# Variants of an antibody Fv against a glutaredoxin family protein

The starting design is an antibody Fv that sits across a helix of its target, a glutaredoxin family protein from Bacilli, and reaches onto the neighbouring strand. All structures and effects described here are a structural model's predictions, plausible but untested by experiment.

Target: MKVLFYTKDHCSLCDDAMAFLYMLERDFHFDIEERDIYTNDTWLAEYQLRIPVVEVNGEQLDCEGMSYEALADLLKRAAHE

Starting design: VH: QVQLVQSGAEVKKPGASVKVSCKGSGYSNTLLLIHWVRQAPGQRLEWIGEILLLNLEAKYNQKFKGRVTLTVDISASTAYMELSSLRSEDTAVYYCARQDLKTILIVLDIWGQGTLVTVSS VL: DVVMTQSPLSLPVTPGEPASISCRSSQSLLSFRGEYLLNWYLQKPGQSPQLLIYGASNRFSGVPDRFSGSGSGTDFTLKISRVEAEDVGVYYCMQSRHSPFTFGQGTKVEIK

Predicted structure:
């Protein structure tokens, strides 16, 4: 499965989400595309108040819902599909 | 600076259980993992499992599933490994070691001094 | 489980000479960010293992620069440019990409 990860430098919540993904790659096989929102004006406009954002198969998990459990559940649903 | 101090050596009979403690610092860090590794005499190191302090969820090497329980007492800054139904093959030095997930690539950077568990009839 | 295979298993060296230890994994150790989750540890006689190299090629804090790691995919190497007496012990590679974590057999380095 492909995971889109919207992030930026100097973001502690983004660092936490990255740590969760490292733990989860032991249990799930996925490829990741990191998207630094400061390299694309459309991403910055959409995501600067929502990062970190993880997207799989069009379903997004943003900073308000981010937790290890929520991210694991997202990956479980995607792997079932 | 940061140290993991383990409980003393144990001698056990087959069929018994052993509980090894691992006292440290920084257990309030929710992105801390405590790992357990053993080394039988003359053998390679063998990973037993890990426990994440964020949710106190443990993961185990399948080889030990059903016989090992990992726990943490956060208020006492102490991790525990309990191994049941001991056999002579379980004679080994048991280590705790840590991983701080904020430094993702650095794994098992601090180790306890080891606890010799001897299982003999 | 991922099998980690070290070579050689015994490495007698003359002080001041280089040493090289090979580690091969049965599966790729590539993480999603392009790192290789391969570490090297030294266990000196009577001591706990100590971390030398992480992420295949990064020296851990306080490790002398005579130690270097390299490799990619499934093939990794630890080099000691000039072996000193304090370097004796058993060297282990370990992978943390796949559960369970697995170690190589160990390479015993000793002064001859």
């Amino acid at each position: 499965m492909k995971v889109l990860f919207y992030t930026k430098d100097h973001c502690s919540l983004c660092d936490d989400a990255m740590a969760f993904l490292y733990m989860l790659e032991r249990d799930f096989h996925f490829d990741i595309e990191e998207r630094d929102i400061y390299t694309n004006d459309t991403w910055l406009a959409e995501y600067q108040l929502r990062i970190p954002v993880v997207e799989v198969n069009g379903e997004q998990l943003d900073c308000e819902g981010m937790s290890y459990e929520a991210l694991a559940d997202l990956l479980k649903r995607a792997a079932h599909e | 600076q940061v140290q993991l101090v383990q409980s003393g050596a144990e001698v056990k009979k087959p069929g018994a259980s052993v509980k090894v403690s691992c006292k440290g610092s920084g257990y309030s860090n929710t992105l801390l993992l405590i790992h357990w590794v053993r080394q039988a005499p003359g053998q390679r190191l063998e990973w037993i499992g890990e426990i994440l302090l964020l949710n106190l969820e443990a993961k185990y090497n399948q080889k030990f599933k059903g016989r090992v329980t990992l726990t943490v007492d956060i208020s006492a800054s102490t991790a525990y490994m309990e191994l049941s139904s001991l056999r002579s093959e379980d004679t080994a030095v048991y280590y705790c070691a840590r991983q701080d997930l904020k430094t993702i690539l650095i794994v098992l950077d601090i180790w306890g001094q080891g606890t010799l568990v001897t299982v003999s009839s | 489980d991922v099998v980690m295979t070290q070579s050689p298993l015994s490495l007698p060296v003359t002080p001041g000479e280089p040493a090289s230890i090979s580690c091969r994994s049965s599966q790729s150790l590539l993480s999603f960010r392009g790192e290789y989750l391969l570490n090297w540890y030294l266990q000196k006689p009577g001591q706990s293992p100590q971390l030398l190299i992480y992420g295949a090629s990064n020296r851990f804090s306080g490790v002398p620069d005579r130690f270097s790691g390299s490799g990619s995919g499934t093939d990794f190497t630890l080099k000691i440019s000039r072996v000193e007496a304090e370097d004796v012990g058993v060297y282990y590679c370990m992978q943390s990409r796949h559960s369970p974590f697995t170690f190589g057999q160990g390479t015993k380095v000793e002064i001859k």

Residues are numbered sequentially along each chain, not by an antibody scheme. Heavy-chain leucines cover target Phe20 and Met23, while the light-chain CDR-L1 loop lies over target Tyr22 and the strand beside it. Salt bridges surround these patches, engaging target Asp16, Arg26 and Asp27 from the heavy chain and target Glu25 and Glu34 from the light chain. Each trial is compared with the parent sequence, meaning the best design up to that point.

1. Heavy-chain Leu105Phe/light-chain Ser31Arg changes a CDR-H3 leucine with no stable target contact and a CDR-L1 serine that grazes target Tyr22 and Glu25. Predicted binding is reduced. The phenylalanine makes no lasting contact, and the arginine packs against both target residues, but neighbouring light-chain Phe32 loses its contact with target Leu21 and its backbone hydrogen bond to Glu25. The arginine may crowd the loop, though neither mutation is tested alone.

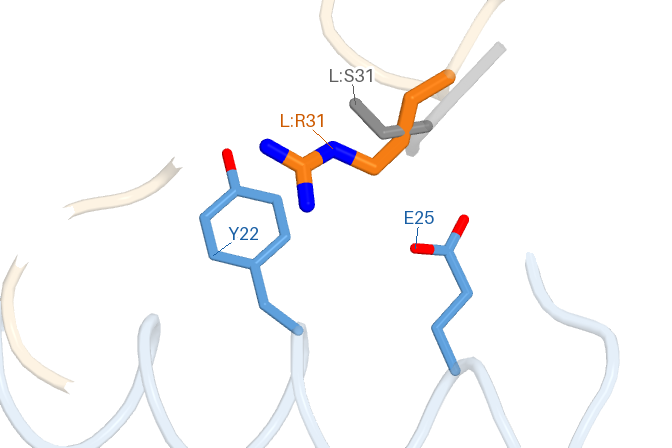
Light-chain Ser31Arg, with the old side chain in gray, the new one in orange, and target Tyr22 and Glu25 in blue. Dashes in these pictures mark polar contacts in a single prediction; a bond that most other predictions lack is treated as absent in the text.

2. Heavy-chain Leu101His replaces a CDR-H3 leucine resting on target Met23. By the model, this variant is less likely to bind. The histidine finds no steady partner, and the hydrogen bond from heavy-chain Asn55 to target Glu69 also goes. A polar ring is probably a poor match for the greasy methionine.

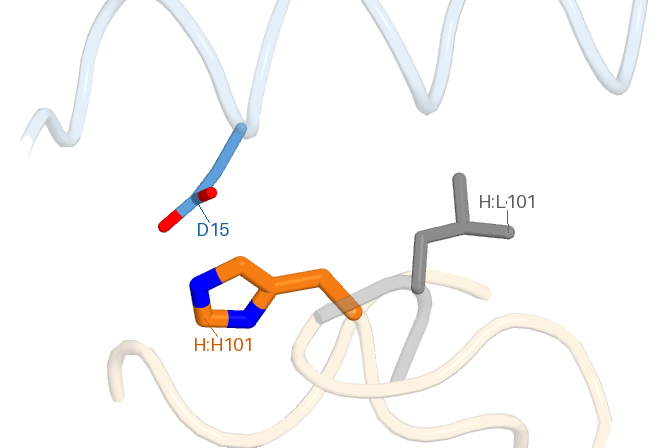
Heavy-chain Leu101His near target Asp15, with the old binder laid onto the new pose.

3. Heavy-chain Leu101Trp/light-chain Phe32Arg changes the same leucine on target Met23, along with a CDR-L1 phenylalanine touching target Met18, Leu21, Tyr22, Glu25, Phe30 and Ile32. Expected affinity falls sharply. The model cannot place the Fv reliably, so there are no new contacts to interpret. Either a charge in the largely hydrophobic groove between helix and strand or the bulk of tryptophan could be responsible.

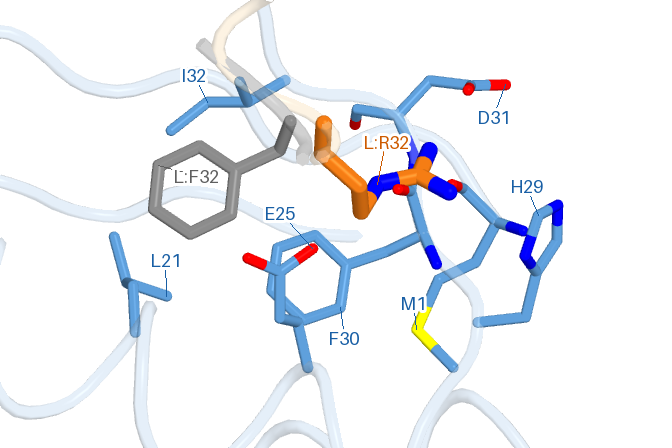
Light-chain Phe32Arg laid onto the earlier pose, among target residues including Leu21, Glu25, Phe30 and Ile32.

4. Heavy-chain Lys102Arg exchanges the CDR-H3 lysine that forms a salt bridge with target Asp16. Predicted binding is essentially unchanged, and the lysine stays. The arginine does not maintain the bridge, which suggests that this ion pair contributes little.

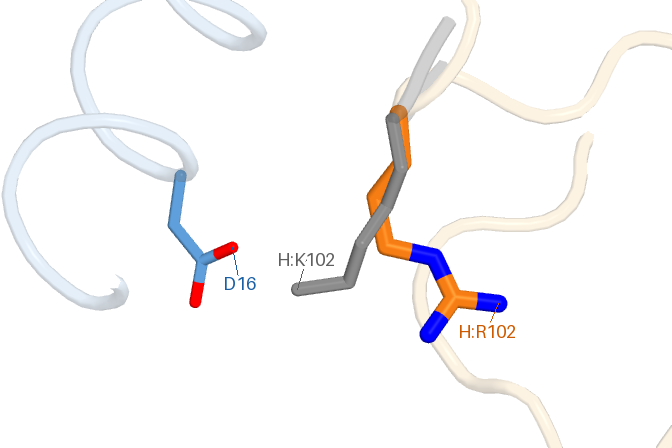
Heavy-chain Lys102Arg beside target Asp16.

5. Heavy-chain Leu31Arg puts a charge in CDR-H1, where leucine lies against target Phe20. The mutation is expected to reduce affinity. The arginine reaches target Asp15 and Ala19 and pairs with Asp16, but the Fv shifts, taking heavy-chain Leu52 off target Met23 and heavy-chain Ile104 off target Tyr22. The new salt bridge apparently does not repay the lost hydrophobic packing.

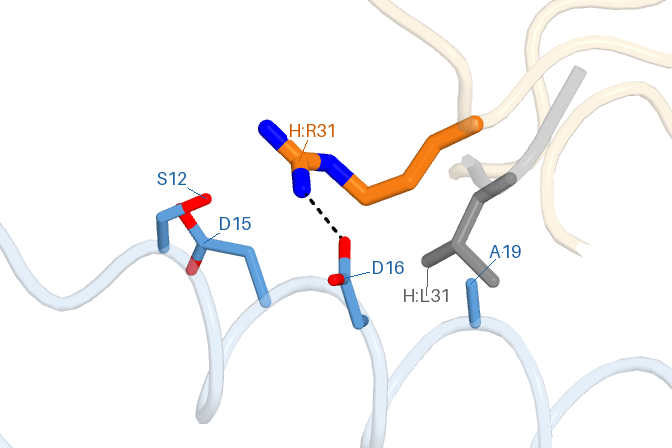
Heavy-chain Leu31Arg with target Ser12, Asp15, Asp16 and Ala19, the old binder laid onto the new pose.

6. Light-chain Arg33Met replaces a CDR-L1 arginine that lies along target Met18 and Tyr22 and forms a salt bridge with Glu34. Predicted binding is greatly reduced, and no dependable pose emerges. Methionine is long and flexible but cannot pair with glutamate, so the charged end of the arginine probably helps anchor this loop.

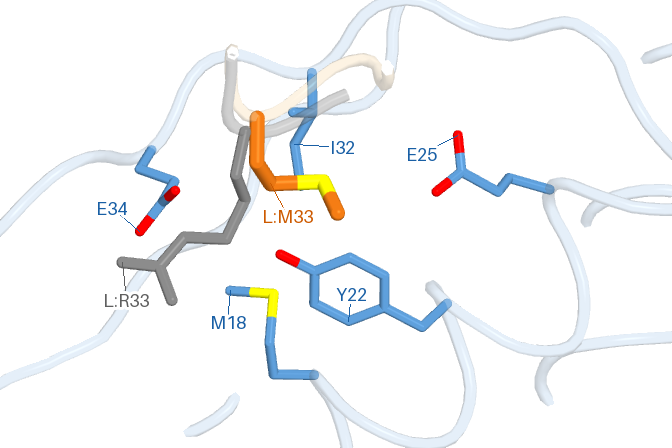
Light-chain Arg33Met laid onto the earlier pose, with target residues including Met18, Tyr22 and Glu34.

7. Heavy-chain Leu52Phe enlarges a CDR-H2 residue that contacts target Met23. Predicted binding is improved, and the mutation enters the parent sequence. The ring keeps that contact and extends to target Tyr68, which heavy-chain Leu54 now touches too. The likely benefit is a broader hydrophobic patch that takes in a second target helix.

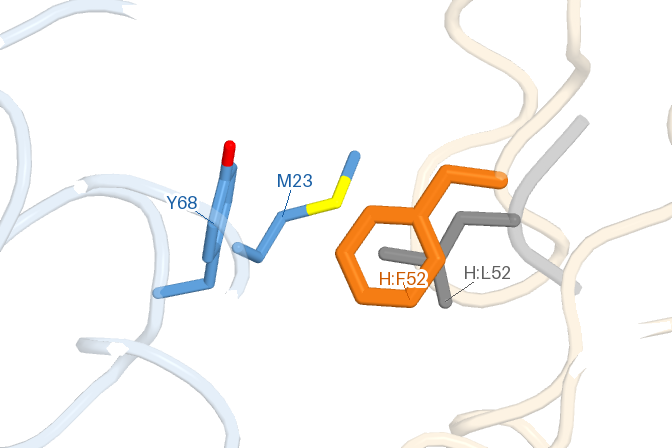
Heavy-chain Leu52Phe with target Met23 and Tyr68.

8. Light-chain Phe101Trp enlarges the CDR-L3 ring that sits against target Arg26. The model makes this variant less likely to bind. Tryptophan still meets the arginine, but heavy-chain Gln99 loses its hydrogen bond to that residue, and light-chain Glu35 no longer packs against target Tyr22. The bigger ring may disturb the polar arrangement around the arginine.

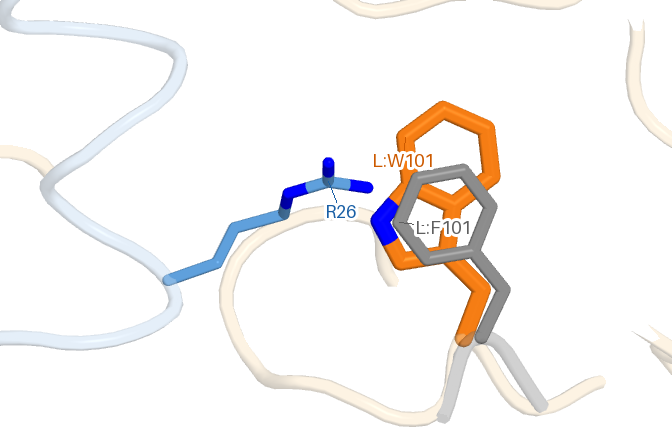
Light-chain Phe101Trp beside target Arg26.

9. Heavy-chain Glu57Asp/Leu105His shortens a CDR-H2 glutamate with no persistent contact and replaces a CDR-H3 leucine that, in the current parent sequence, touches target Tyr22. The pair is expected to reduce affinity severely. No reliable pose remains to explain why. Loss of nonpolar cover on the tyrosine is plausible, but the two mutations cannot be separated.

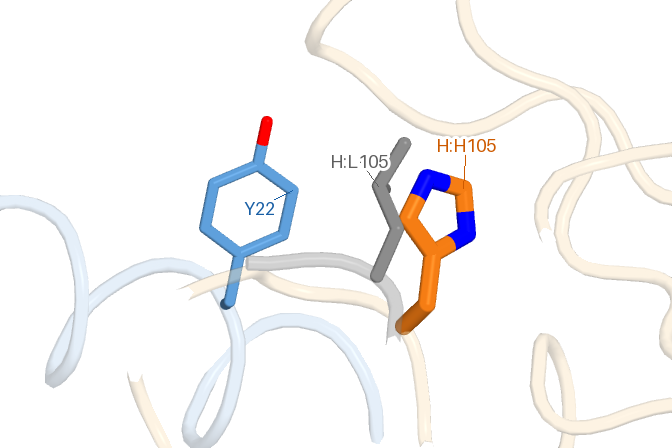
Heavy-chain Leu105His laid onto the earlier pose, beside target Tyr22.

10. Heavy-chain Leu101Asn substitutes an amide of similar size for the leucine, which now touches target Ala19 as well as Met23. Predicted binding drops steeply. The asparagine still reaches the methionine, but the Fv moves, and light-chain Phe32 leaves target Met18, Leu21 and Tyr22. A nonpolar residue here seems to help seat both chains.

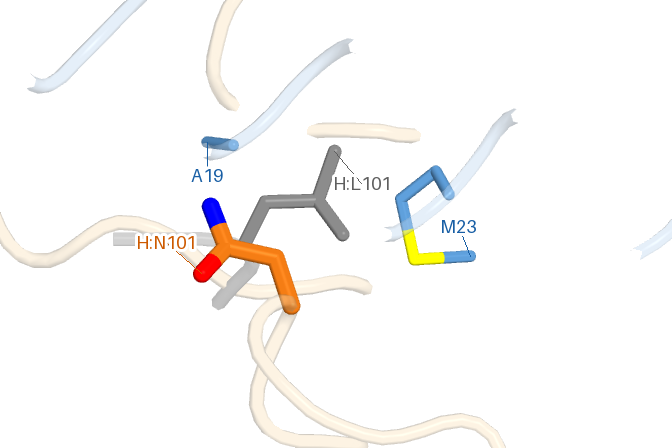
Heavy-chain Leu101Asn with target Ala19 and Met23.

11. Heavy-chain Asn55Asp/light-chain Phe32Leu alters the CDR-H2 asparagine hydrogen-bonded to target Glu69 and the phenylalanine in the groove. Binding is predicted to be reduced. The aspartate only brushes target Tyr68, while the leucine keeps the groove contacts except target Met18. Light-chain Glu35 also lets go of target Tyr22. Repulsion between the new aspartate and target Glu69 is one possible cause.

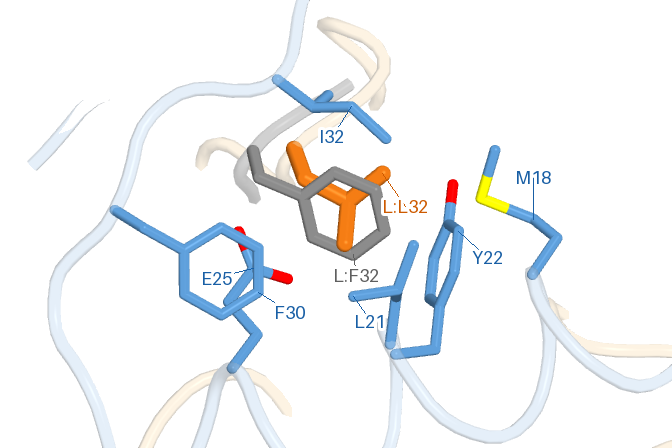
Light-chain Phe32Leu in the double mutant, with target Met18, Leu21, Tyr22, Glu25, Phe30 and Ile32.

12. Light-chain Phe32Leu now replaces the groove phenylalanine on its own. Expected affinity is about the same, and the parent sequence is retained. Leucine again misses target Met18 but holds the rest of the groove, including the backbone hydrogen bond to target Glu25. An aromatic ring therefore seems unnecessary, which points to heavy-chain Asn55Asp as the liability in trial 11.

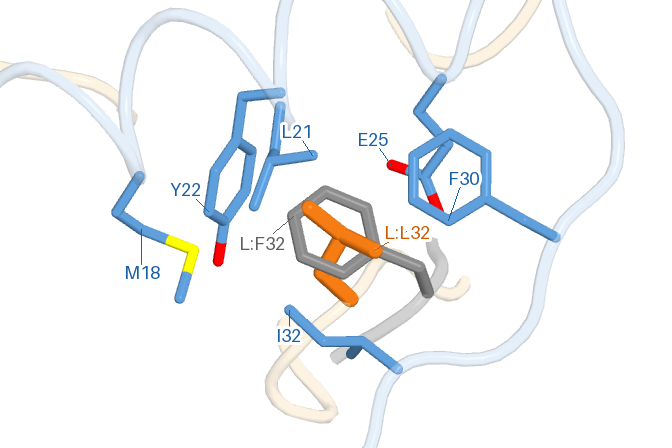
Light-chain Phe32Leu alone, with target Met18, Leu21, Tyr22, Glu25, Phe30 and Ile32.

13. Heavy-chain Leu101Met swaps the leucine on target Ala19 and Met23 for an unbranched hydrophobic residue. The variant is far less likely to bind, by the model. Only the Met23 contact survives at this position, and the pose shifts, pulling heavy-chain Leu31 from target Phe20 and heavy-chain Leu54 from target Tyr68. Taken with histidine and asparagine, this suggests that the site needs leucine's shape as well as its hydrophobicity.

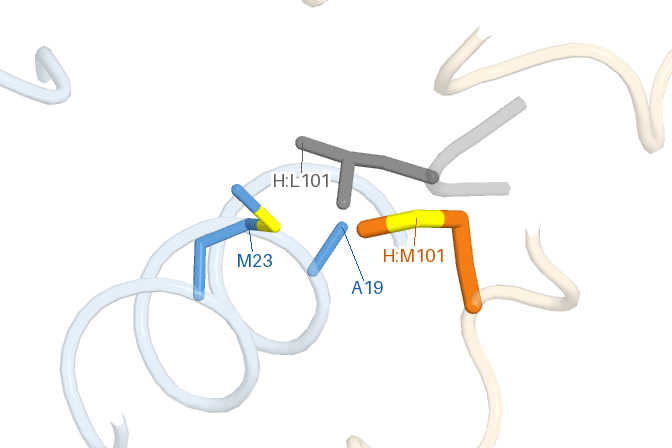
Heavy-chain Leu101Met with target Ala19 and Met23.

14. Light-chain Ser31Val changes the serine that lightly touches target Tyr22 and Glu25. Predicted binding hardly moves, so the serine remains. Valine makes no stable contact, and light-chain Phe32 loses the same contacts as in trial 1. Heavy-chain Leu101 gains packing against target Tyr22, which may compensate.

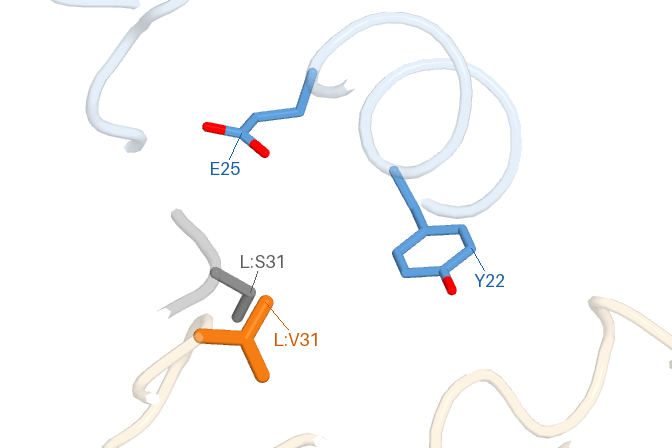
Light-chain Ser31Val with target Tyr22 and Glu25.

15. Light-chain Arg33His shortens the residue that contacts target Met18, hydrogen-bonds to Tyr22 and pairs with Glu34. A large loss of affinity is expected. In a shifted pose, the histidine hydrogen-bonds to target Glu25 and the Phe30 backbone instead, and heavy-chain leucines lose their contacts with target Phe20 and Tyr68. As with methionine, the likely problem is the absence of a positive charge that can reach target Glu34.

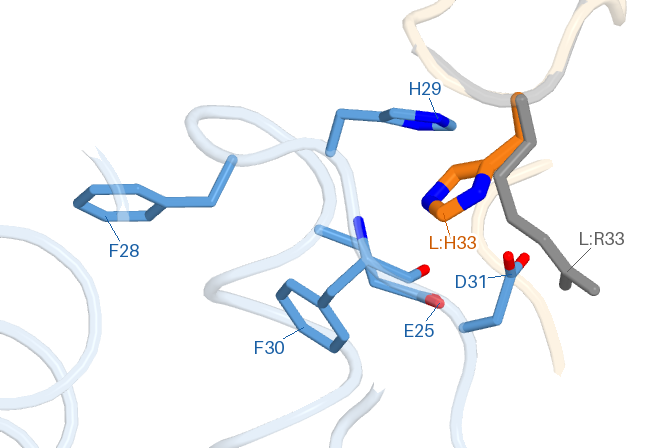
Light-chain Arg33His with target Glu25, Phe28, His29, Phe30 and Asp31, the old binder laid onto the new pose.

16. Light-chain Phe32Ile puts a β-branched residue in place of the ring between the target's helix and strand. It is expected to enhance affinity and is carried forward. The isoleucine touches target Leu21, Tyr22, Glu25, Phe30 and Ile32 and keeps the backbone hydrogen bond, while light-chain Ser31 gains a hydrogen bond to target Glu25. Leucine reaches the same residues without benefit, so isoleucine's shape may settle the loop more favourably.

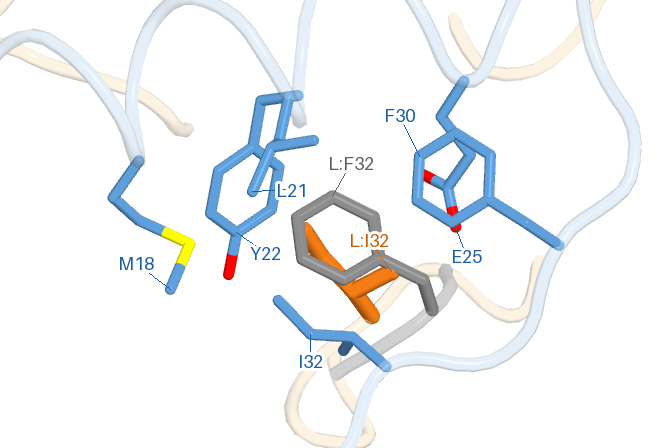
Light-chain Phe32Ile with target Met18, Leu21, Tyr22, Glu25, Phe30 and Ile32.

17. Heavy-chain Ile104Pro replaces a CDR-H3 residue lying against target Ala19 and Tyr22. Predicted binding is about level, and the parent sequence stands. Proline keeps only the tyrosine contact. Meanwhile heavy-chain Gln99 regains a hydrogen bond to target Arg26 lost in trial 16, and heavy-chain Lys59 no longer holds its like charge close to that arginine. These changes may roughly cancel.

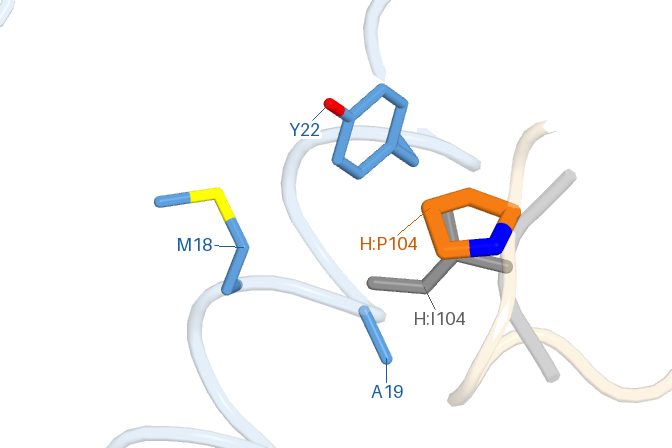
Heavy-chain Ile104Pro with target Met18, Ala19 and Tyr22.

18. Heavy-chain Ile104Pro/light-chain Ser99Val repeats that mutation beside target Ala19 and Tyr22 and also replaces a CDR-L3 serine that just reaches target Arg26. Predicted binding is improved, and both mutations are kept. Proline again touches the tyrosine. Valine packs against the arginine, as heavy-chain Glu50 and Lys59 now do, although the hydrogen bond from heavy-chain Asn55 to target Glu69 is lost. Since proline alone is neutral, the gain probably comes from valine helping to enclose the arginine, at least with proline present.

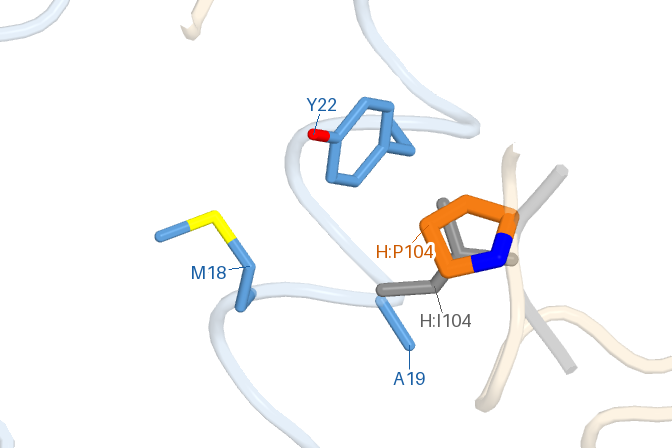
Heavy-chain Ile104Pro in the double mutant, with target Met18, Ala19 and Tyr22.

The best design of the series carries heavy-chain Leu52Phe/Ile104Pro and light-chain Phe32Ile/Ser99Val. By the model, it is far more likely to bind than the starting design, and its interface is predicted with confidence.

Final design: VH: QVQLVQSGAEVKKPGASVKVSCKGSGYSNTLLLIHWVRQAPGQRLEWIGEIFLLNLEAKYNQKFKGRVTLTVDISASTAYMELSSLRSEDTAVYYCARQDLKTPLIVLDIWGQGTLVTVSS VL: DVVMTQSPLSLPVTPGEPASISCRSSQSLLSIRGEYLLNWYLQKPGQSPQLLIYGASNRFSGVPDRFSGSGSGTDFTLKISRVEAEDVGVYYCMQSRHVPFTFGQGTKVEIK

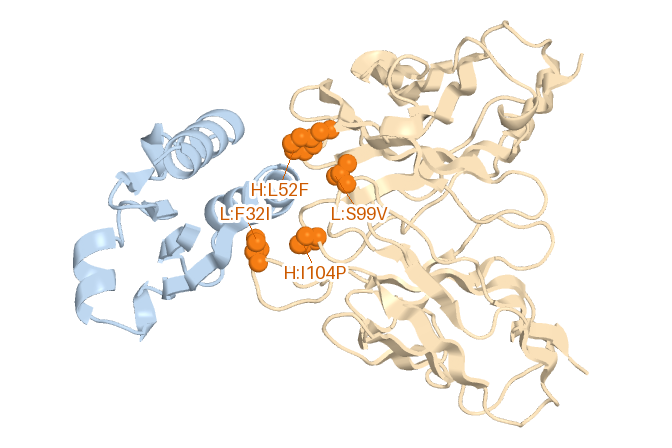
The whole final complex, with the target in pale blue, the binder in pale orange and the side chains that differ from the start as orange spheres.

The predictions favour a binder that covers the target helix with closely fitted nonpolar side chains. On the heavy chain, that means Leu31 against target Phe20, Leu33 and Leu101 against target Met23, and Phe52 spanning target Met23 and Tyr68. On the light chain, isoleucine is the best residue tried at position 32 for the groove between helix and strand, and Val99 suits the aliphatic stem of target Arg26.

Among the polar contacts, the predictions most clearly favour light-chain Arg33, whose length and charge let it cross target Tyr22 and pair with Glu34. The final design also pairs light-chain Arg97 with target Glu25, and heavy-chain Glu50 and Lys59 with target Arg26 and Asp27, though these positions are not varied. Heavy-chain positions 102 and 104 allow some latitude. The changes to avoid are replacing heavy-chain Leu101 or light-chain Arg33, even with methionine, putting arginine at heavy-chain 31 or tryptophan at light-chain 101, and probably placing an acid at heavy-chain 55 beside target Glu69. Wherever new contacts come with a shift in the Fv's pose, predicted binding is reduced.